The target was translation initiation factor 2 subunit alpha (eif2a) from Pyrococcus abyssi.

Target sequence: AREYPEEGEFVVATVKRIHNYGAFLELDEYPGKEAFMHISEVASTWVRNIRDYLKEGQKVVAKVIRVDPRKGHIDLSLRRVTQQQRKAKLQEFKRAQKAENLLKLAAEKLGKDFETAWREVWVPLEEEWGEVYAAFEDAAKDGIDVLKGHVPDEWLPVLKEIIDNYVEVPTVTIDAEFEITVPKPNGVEIIKEALIRARDRANKEKDVEVKFTYLGAPRYRIDITAPDYYKAEEVLESIAEEILRVIKEAGGEATLLRKEK

Starting nanobody, numbered sequentially: QVQLQESGGGLVQAGGSLRLSCAASGYIFKYFAMGWYRQAPGKEREFVATITSGGSTFYADSVKGRFTISRDNAKNTVYLQMNSLKPEDTAVYYCAANISGEWAGSPDMQDYWGQGTQVTVSS

Modelled complex:
């Protein structure tokens, strides 16, 4: 819990007062800290009227461009924030608020105040994972035991209940293409059956989803969603082996086309 | 698993009033930011009103002064009191929840949605 943001940091701030020369904002993540955004930092284009861009009460993602803790001065820029940076910061902010709210509920269920929950759970998890919600995601993926040794054991049952109810397992998706031909009157049905069987077998695995998309003869795209890239590649390899075997046994040809990573 | 169920929609004459309710399941309700959105045929879903976990309220300019959002944490329910209704208010109204507890007007920042309730305002 830093008292001041760092230069270069992206922050969520709320517009409090607007003047001709700039705006004063409250830093949502740094209670009691006020910052200033000069009119030249509001937009990439020339700003004729600052009120065309900012409204009192508005929340924005801004970049910290100067911090002087001795004078308490913090300067912000809106124009130096890309859309991608804005989206990433908003997601980070939302994840932190979710984690805080889930921890508040856990503390409530254990009869602990939030200061205790912060000290015993938040701080150790933030230190080890860098982000508390990421620790919750790992627990959702791999089980609550990943938190053992990082937080007191009395927290684990209540955290497990809450994480199981509110935290989704993160996933990744890879894709690849097959070229498949079966030179028979019923070749399309043979291909369809092979793809469906491979898909359905793979979809029985926990947290795995496989989808085929017909791209036009002889091309088929496979999309695999799984908990990590290692598992996704493992599933792809297994499916490819099955499809190649079944198609060759039917008198056809199949080839898996991959992109180098 | 959080579920949201809207009720209270219907047909009303211009100038009339309706009160929408949204019942939420789940024991974390008091930490949600709750909101109402609406979608008219052929248009994008738009923000109407929100109430944060702390009780702060925000309204779209088009409804400010006419609509009031409130919440009852004991009943896990959020309400939208709609007064002085206009034909332009005709839409399907959706309840939404944001587990972060913060106000975010964008639909893509919402975690849970209800199925919607139709409000029709005749002239």
């Amino acid at each position: 819990a830093r008292e001041y943001p760092e230069e270069g940091e992206f922050v969520v701030a709320t517009v409090k007062r607007i003047h001709n020369y700039g705006a004063f904002l409250e830093l949502d993540e740094y209670p009691g800290k006020e910052a200033f955004m000069h009119i030249s930092e509001v937009a990439s284009t020339w700003v004729r009227n600052i009120r065309d861009y900012l409204k009192e009460g508005q929340k924005v993602v801004a970049k910290v461009i100067r911090v002087d803790p001795r004078k308490g001065h913090i300067d912000l820029s809106l124009r130096r924030v890309t859309q991608q940076q804005r989206k990433a910061k908003l997601q980070e902010f939302k994840r932190a608020q979710k984690a805080e709210n889930l921890l508040k509920l856990a503390a409530e269920k254990l009869g602990k105040d939030f200061e205790t929950a912060w000290r015993e759970v938040w701080v150790p998890l933030e230190e080890e994972w860098g982000e508390v919600y990421a620790a919750f995601e790992d627990a959702a993926k791999d089980g609550i035991d990943v938190l053992k040794g990082h937080v007191p054991d009395e927290w684990l049952p209540v955290l497990k209940e809450i994480i199981d109810n509110y935290v989704e397992v993160p996933t990744v998706t890879i894709d690849a293409e097959f070229e498949i031909t079966v030179p028979k009157p019923n070749g399309v049905e043979i291909i369809k059956e092979a793809l469906i069987r491979a898909r359905d077998r793979a979809n029985k695995e926990k947290d795995v989803e496989v989808k085929f998309t017909y791209l036009g003869a002889p091309r088929y795209r496979i999309d695999i969603t799984a908990p990590d890239y290692y598992k996704a590649e493992e599933v792809l390899e297994s499916i490819a082996e099955e499809i190649l075997r079944v198609i060759k046994e039917a008198g056809g040809e199949a080839t898996l086309l991959r992109k180098e990573k | 698993q959080v579920q949201l169920q809207e009720s209270g929609g219907g047909l009303v004459q211009a100038g009339g009033s309706l009160r929408l309710s949204c019942a939420a399941s789940g024991y974390i309700f008091k930490y949600f930011a709750m909101g109402w959105y609406r979608q008219a045929p052929g248009k994008e879903r738009e923000f109407v009103a929100t109430i944060t976990s702390g009780g702060s309220t925000f309204y779209a300019d088009s409804v400010k002064g006419r609509f009031t959002i409130s919440r009852d944490n004991a009943k896990n329910t959020v309400y939208l009191q709609m007064n002085s209704l206009k034909p332009e208010d005709t839409a399907v109204y959706y309840c939404a929840a944001n587990i972060s507890g913060e106000w975010a007007g964008s639909p893509d920042m919402q975690d849970y949605w209800g199925q919607g309730t139709q409000v029709t305002v005749s002239s």

All structures and binding outcomes here were computed, with no experimental measurements behind them.

The first design, K30N+I99M, changed CDR1 and CDR3 of the starting nanobody, which served as the reference and had no reliable pose from which to read contacts. Per the model, the pair probably left recognition of the target about the same. The variant could not be placed reliably either, and the reference stayed.

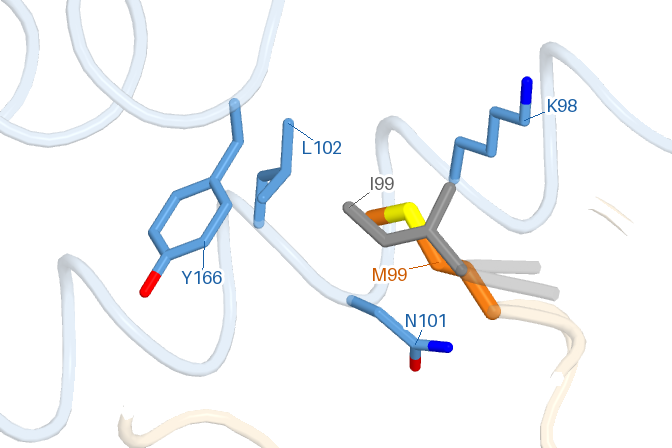
I99M with target Lys98, Asn101, Leu102 and Tyr166, the old side chain in gray, the new in orange and target residues in blue. Throughout, dashed lines are the polar contacts of just the one model drawn; some don't hold up in repeat predictions, and the text doesn't count them.

K30P+I99Q replaced the same two residues, whose original contacts were unknown. Looking at this pair, the predicted binding verdict was neutral. Binder Gln99 lay against target Lys98 and made a backbone hydrogen bond to Asn101, while binder Pro30 found no lasting partner. These contacts brought no evident advantage, and neither substitution was kept.

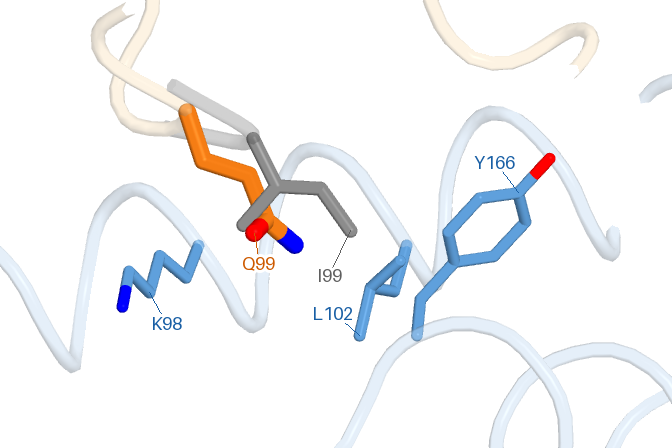
I99Q with target Lys98, Leu102 and Tyr166.

I28L+Y31T altered two CDR1 residues, again with no known contacts. Against the target, this variant was predicted to perform worse than the reference. Its pose was also uncertain, so contacts could not explain the decline.

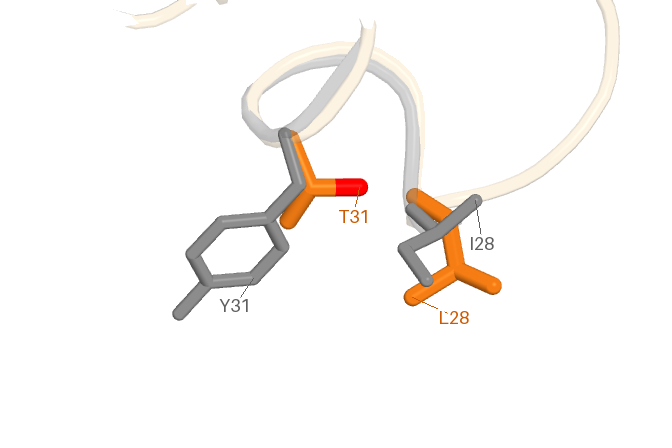
I28L+Y31T, with the old binder overlaid on the new pose and no target residue near enough to draw.

F58Y+I99L added a hydroxyl in CDR2 and moved a side-chain branch in CDR3 of the still unplaced reference. Per the model, the pair probably enhanced recognition of the target, and it became the reference. Binder Leu99 nestled against Lys98 and Leu102 on a target helix, with a backbone hydrogen bond to Asn101, whereas binder Tyr58 only grazed target Gly57. Leucine's shape may have suited that helix better than β-branched isoleucine or unbranched methionine and glutamine, though none was tested alone.

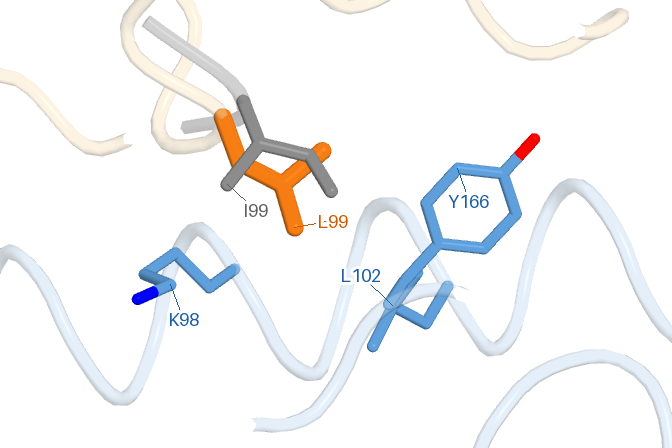
I99L with target Lys98, Leu102 and Tyr166.

K30S+L99I removed binder Lys30, which formed a salt bridge with target Glu108, and the leucine resting on target Lys98 and Leu102. For this pair, the computed binding verdict was strongly unfavorable. No dependable pose remained. Losing the charge pair and the leucine's fit together could have accounted for so large a drop.

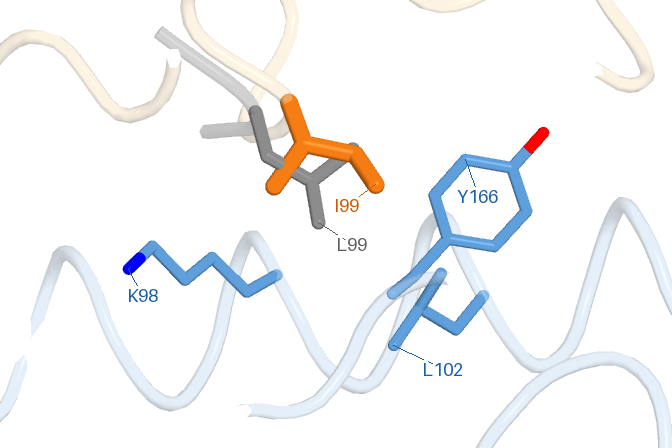
L99I with target Lys98, Leu102 and Tyr166.

Y58W+L99I replaced the same leucine along with binder Tyr58, which had brushed target Gly57. The variant was predicted to perform worse than the reference. Its placement was unresolved even with binder Lys30 present, which pointed toward position 99, although the bulkier tryptophan could have contributed.

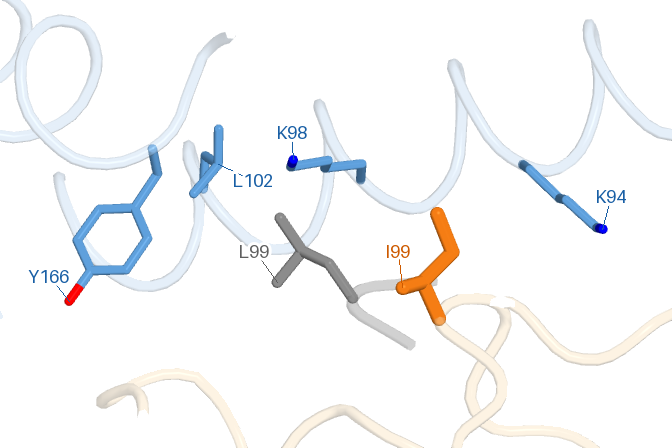
L99I with target Lys94, Lys98, Leu102 and Tyr166.

L99I+W103Y again exchanged the helix-facing leucine, this time with CDR3 Trp103, which had no consistent target contact. Per the model, the pair probably impaired recognition. The pose was once more uncertain. All three designs restoring Ile99 had fallen behind, suggesting that leucine mattered there, and the reference retained it.

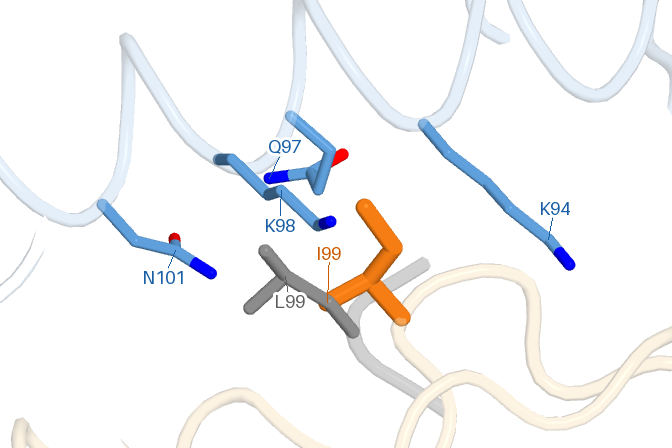
L99I with target Lys94, Gln97, Lys98 and Asn101, the old binder overlaid on the new pose.

A104L enlarged a CDR3 alanine that made no stable contact with the target. Looking at this single substitution, the predicted binding verdict was strongly favorable, and it joined F58Y+I99L in the reference. Binder Leu104 packed against target Phe93 and Lys94, and binder Glu102 also gained contact with Phe93. The longer side chain probably reached a nonpolar patch, formed by the aromatic ring and the lysine's hydrocarbon stem, that alanine was too short to cover.

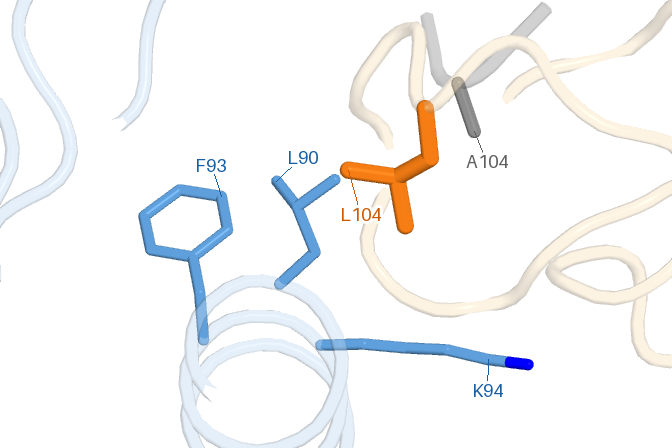
A104L with target Leu90, Phe93 and Lys94.

N98T+M109S changed two CDR3 residues: Asn98 had no regular partner, while Met109 lay across target Leu90, Gln91 and Lys94. Against the target, the modelled variant performed far worse than the reference. Binder Ser109 kept only the backbone hydrogen bond to target Lys94, and binder Thr98 scarcely reached target Lys94 and Lys98. Binder Leu99 and Leu104 each lost some packing, and binder Tyr27 traded its hydrogen bond to target Lys109 for contacts with Asn165 and Tyr166. Loss of methionine's nonpolar bulk was a plausible cause, though the threonine's share could not be separated.

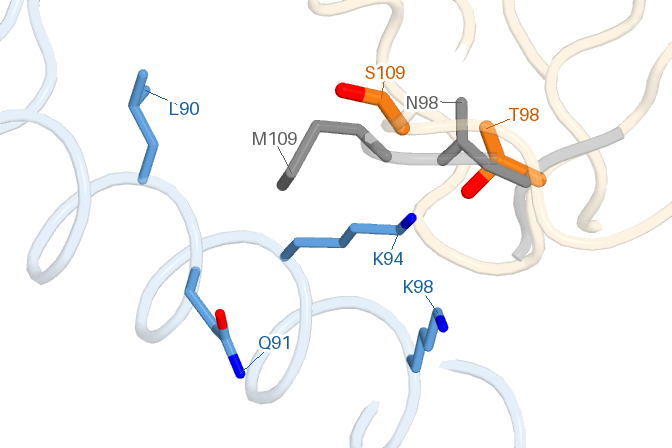
N98T+M109S with target Leu90, Gln91, Lys94 and Lys98.

Y31W+Q110I+Y112Q replaced CDR1 Tyr31, which rested on target Asn101, Lys104 and Leu105, and two lightly engaged CDR3 residues, Gln110 near target Lys94 and Tyr112 near target Asn165 and Tyr166. Per the model, the combination probably impaired recognition severely. Binder Trp31 kept target Asn101 and Lys104 but lost Leu105, while binder Ile110 remained marginal and Gln112 disengaged. Binder Tyr27 and Glu102 also lost contact with target Lys109 and Phe93, respectively, though binder Tyr58 engaged target Gly57 more closely. The larger ring may have unsettled CDR1, but any of the three substitutions could have been responsible.

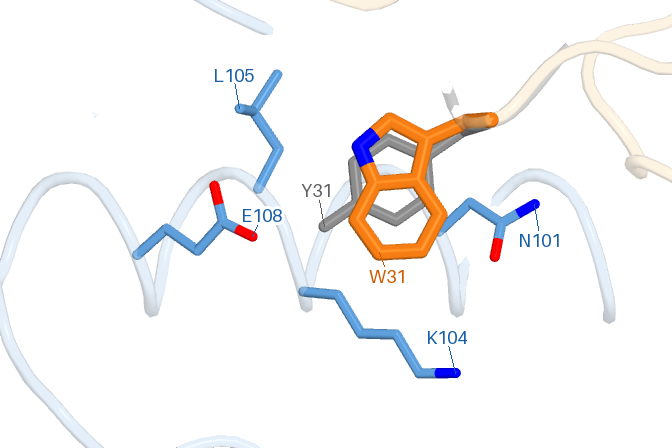
Y31W with target Asn101, Lys104, Leu105 and Glu108.

Y27D+I28M+N98D spanned CDR1 and CDR3. Binder Tyr27 had packed against target Leu105 and Lys109 and hydrogen-bonded to Lys109 and Glu161, binder Ile28 had touched target Leu105 and Tyr166, and binder Asn98 had lacked a steady partner. For this trio, the predicted binding verdict was favorable, and all three entered the reference. Binder Asp27 and Asp98 formed salt bridges with target Lys109 and Lys94, respectively, and binder Met28 spread over target Asn101, Leu102, Leu105 and Tyr166. That tyrosine also gained hydrogen bonds with binder Asp27, Met28 and Tyr112. Together, charge pairing and broader packing probably outweighed placing Asp27 near the like-charged target Glu161 and losing binder Glu102's contact with target Phe93.

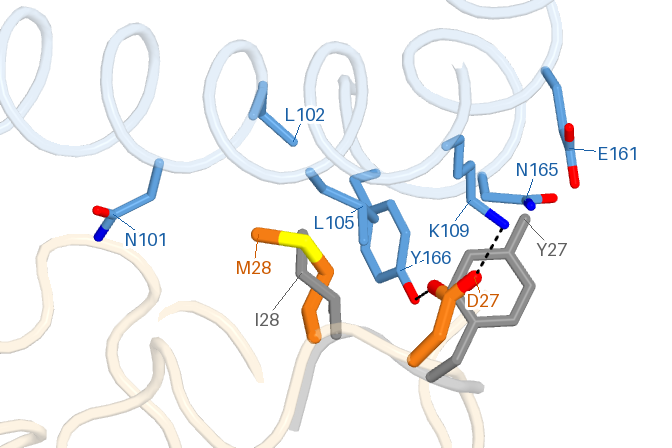
Y27D+I28M with target Asn101, Leu102, Leu105, Lys109, Glu161, Asn165 and Tyr166.

K30R exchanged the CDR1 lysine paired with target Glu108. The variant was predicted to perform on par with the reference and was not adopted. Binder Arg30 preserved the salt bridge, suggesting that either positive side chain served. Elsewhere, binder Leu104 gained packing against target Lys59 and Leu90, while some polar contacts to target Lys94 and Tyr166 disappeared.

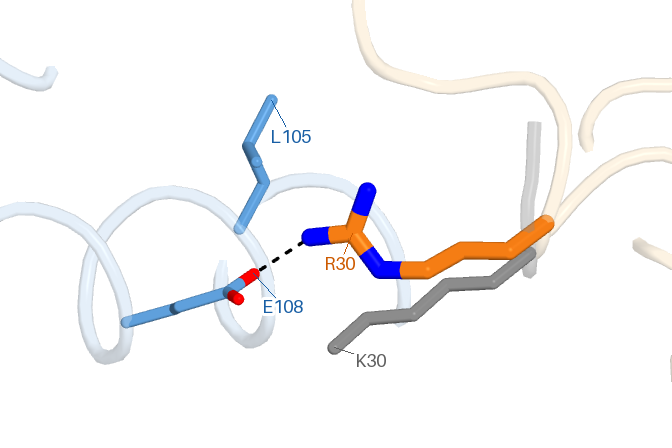
K30R with target Leu105 and Glu108.

W103Y+M109W changed binder Trp103, which skimmed target Lys59, and binder Met109, which sat against target Leu90 with a backbone hydrogen bond to Lys94. Per the model, the pair probably left recognition intact, and the reference stood. Binder Tyr103 remained peripheral. Binder Trp109 kept the backbone bond and covered target Lys87, Leu90 and Gln91, while binder Tyr112 lost its hydrogen bond to target Tyr166. Position 109 apparently had room for a larger nonpolar group without clear benefit.

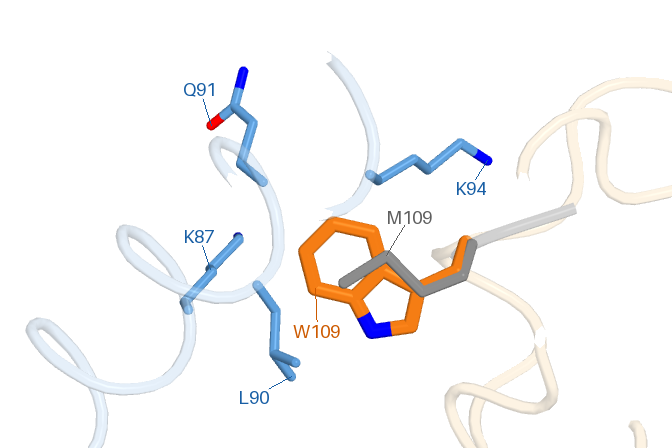
M109W with target Lys87, Leu90, Gln91 and Lys94.

G26E added an acidic side chain to a CDR1 position in faint contact with target Tyr166. Looking at G26E, the computed binding verdict was neutral, and glycine stayed. Binder Glu26 hydrogen-bonded to that tyrosine, but binder Asp27 lost its own bonds to it while moving away from target Glu161 and packing against Lys109. The gains and losses seemed to cancel.

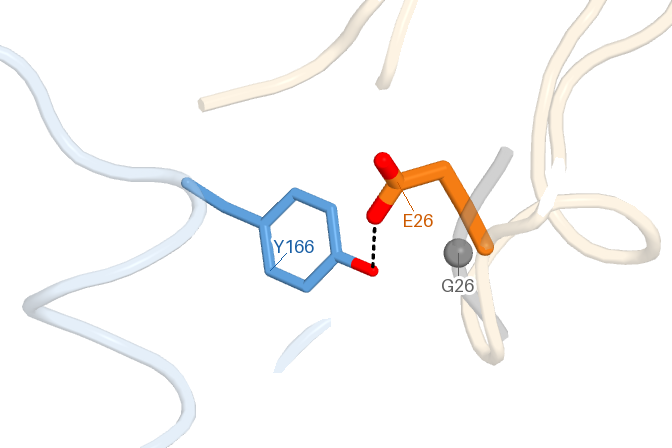
G26E with target Tyr166.

The best design overall carried Y27D+I28M+F58Y+N98D+I99L+A104L. It had a confidently modelled interface and was predicted to bind far better than the start.

Its sequence: QVQLQESGGGLVQAGGSLRLSCAASGDMFKYFAMGWYRQAPGKEREFVATITSGGSTYYADSVKGRFTISRDNAKNTVYLQMNSLKPEDTAVYYCAADLSGEWLGSPDMQDYWGQGTQVTVSS

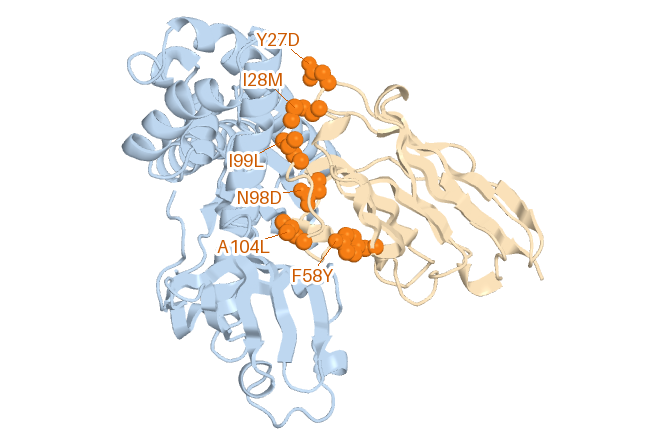
The final complex, with the target in pale blue, the binder in pale orange and side chains differing from the start as orange spheres.

The predictions favored nonpolar packing along the target's helical, lysine-rich face: binder Leu104 on target Phe93 and Lys94, the only gain traced to a single substitution, and binder Leu99 on target Lys98 and Leu102. Binder Met28 and Tyr31 covered target Asn101 and Leu105, and methionine or tryptophan at binder position 109 covered target Leu90. Around this they favored complementary charges, with binder Asp27, Asp98, Glu102 and Asp111 facing target lysines, and lysine or arginine at binder position 30 facing target Glu108. They disfavored binders with isoleucine at 99, threonine or tryptophan at 31, or serine at 109 together with threonine at 98, although each of these came with other substitutions.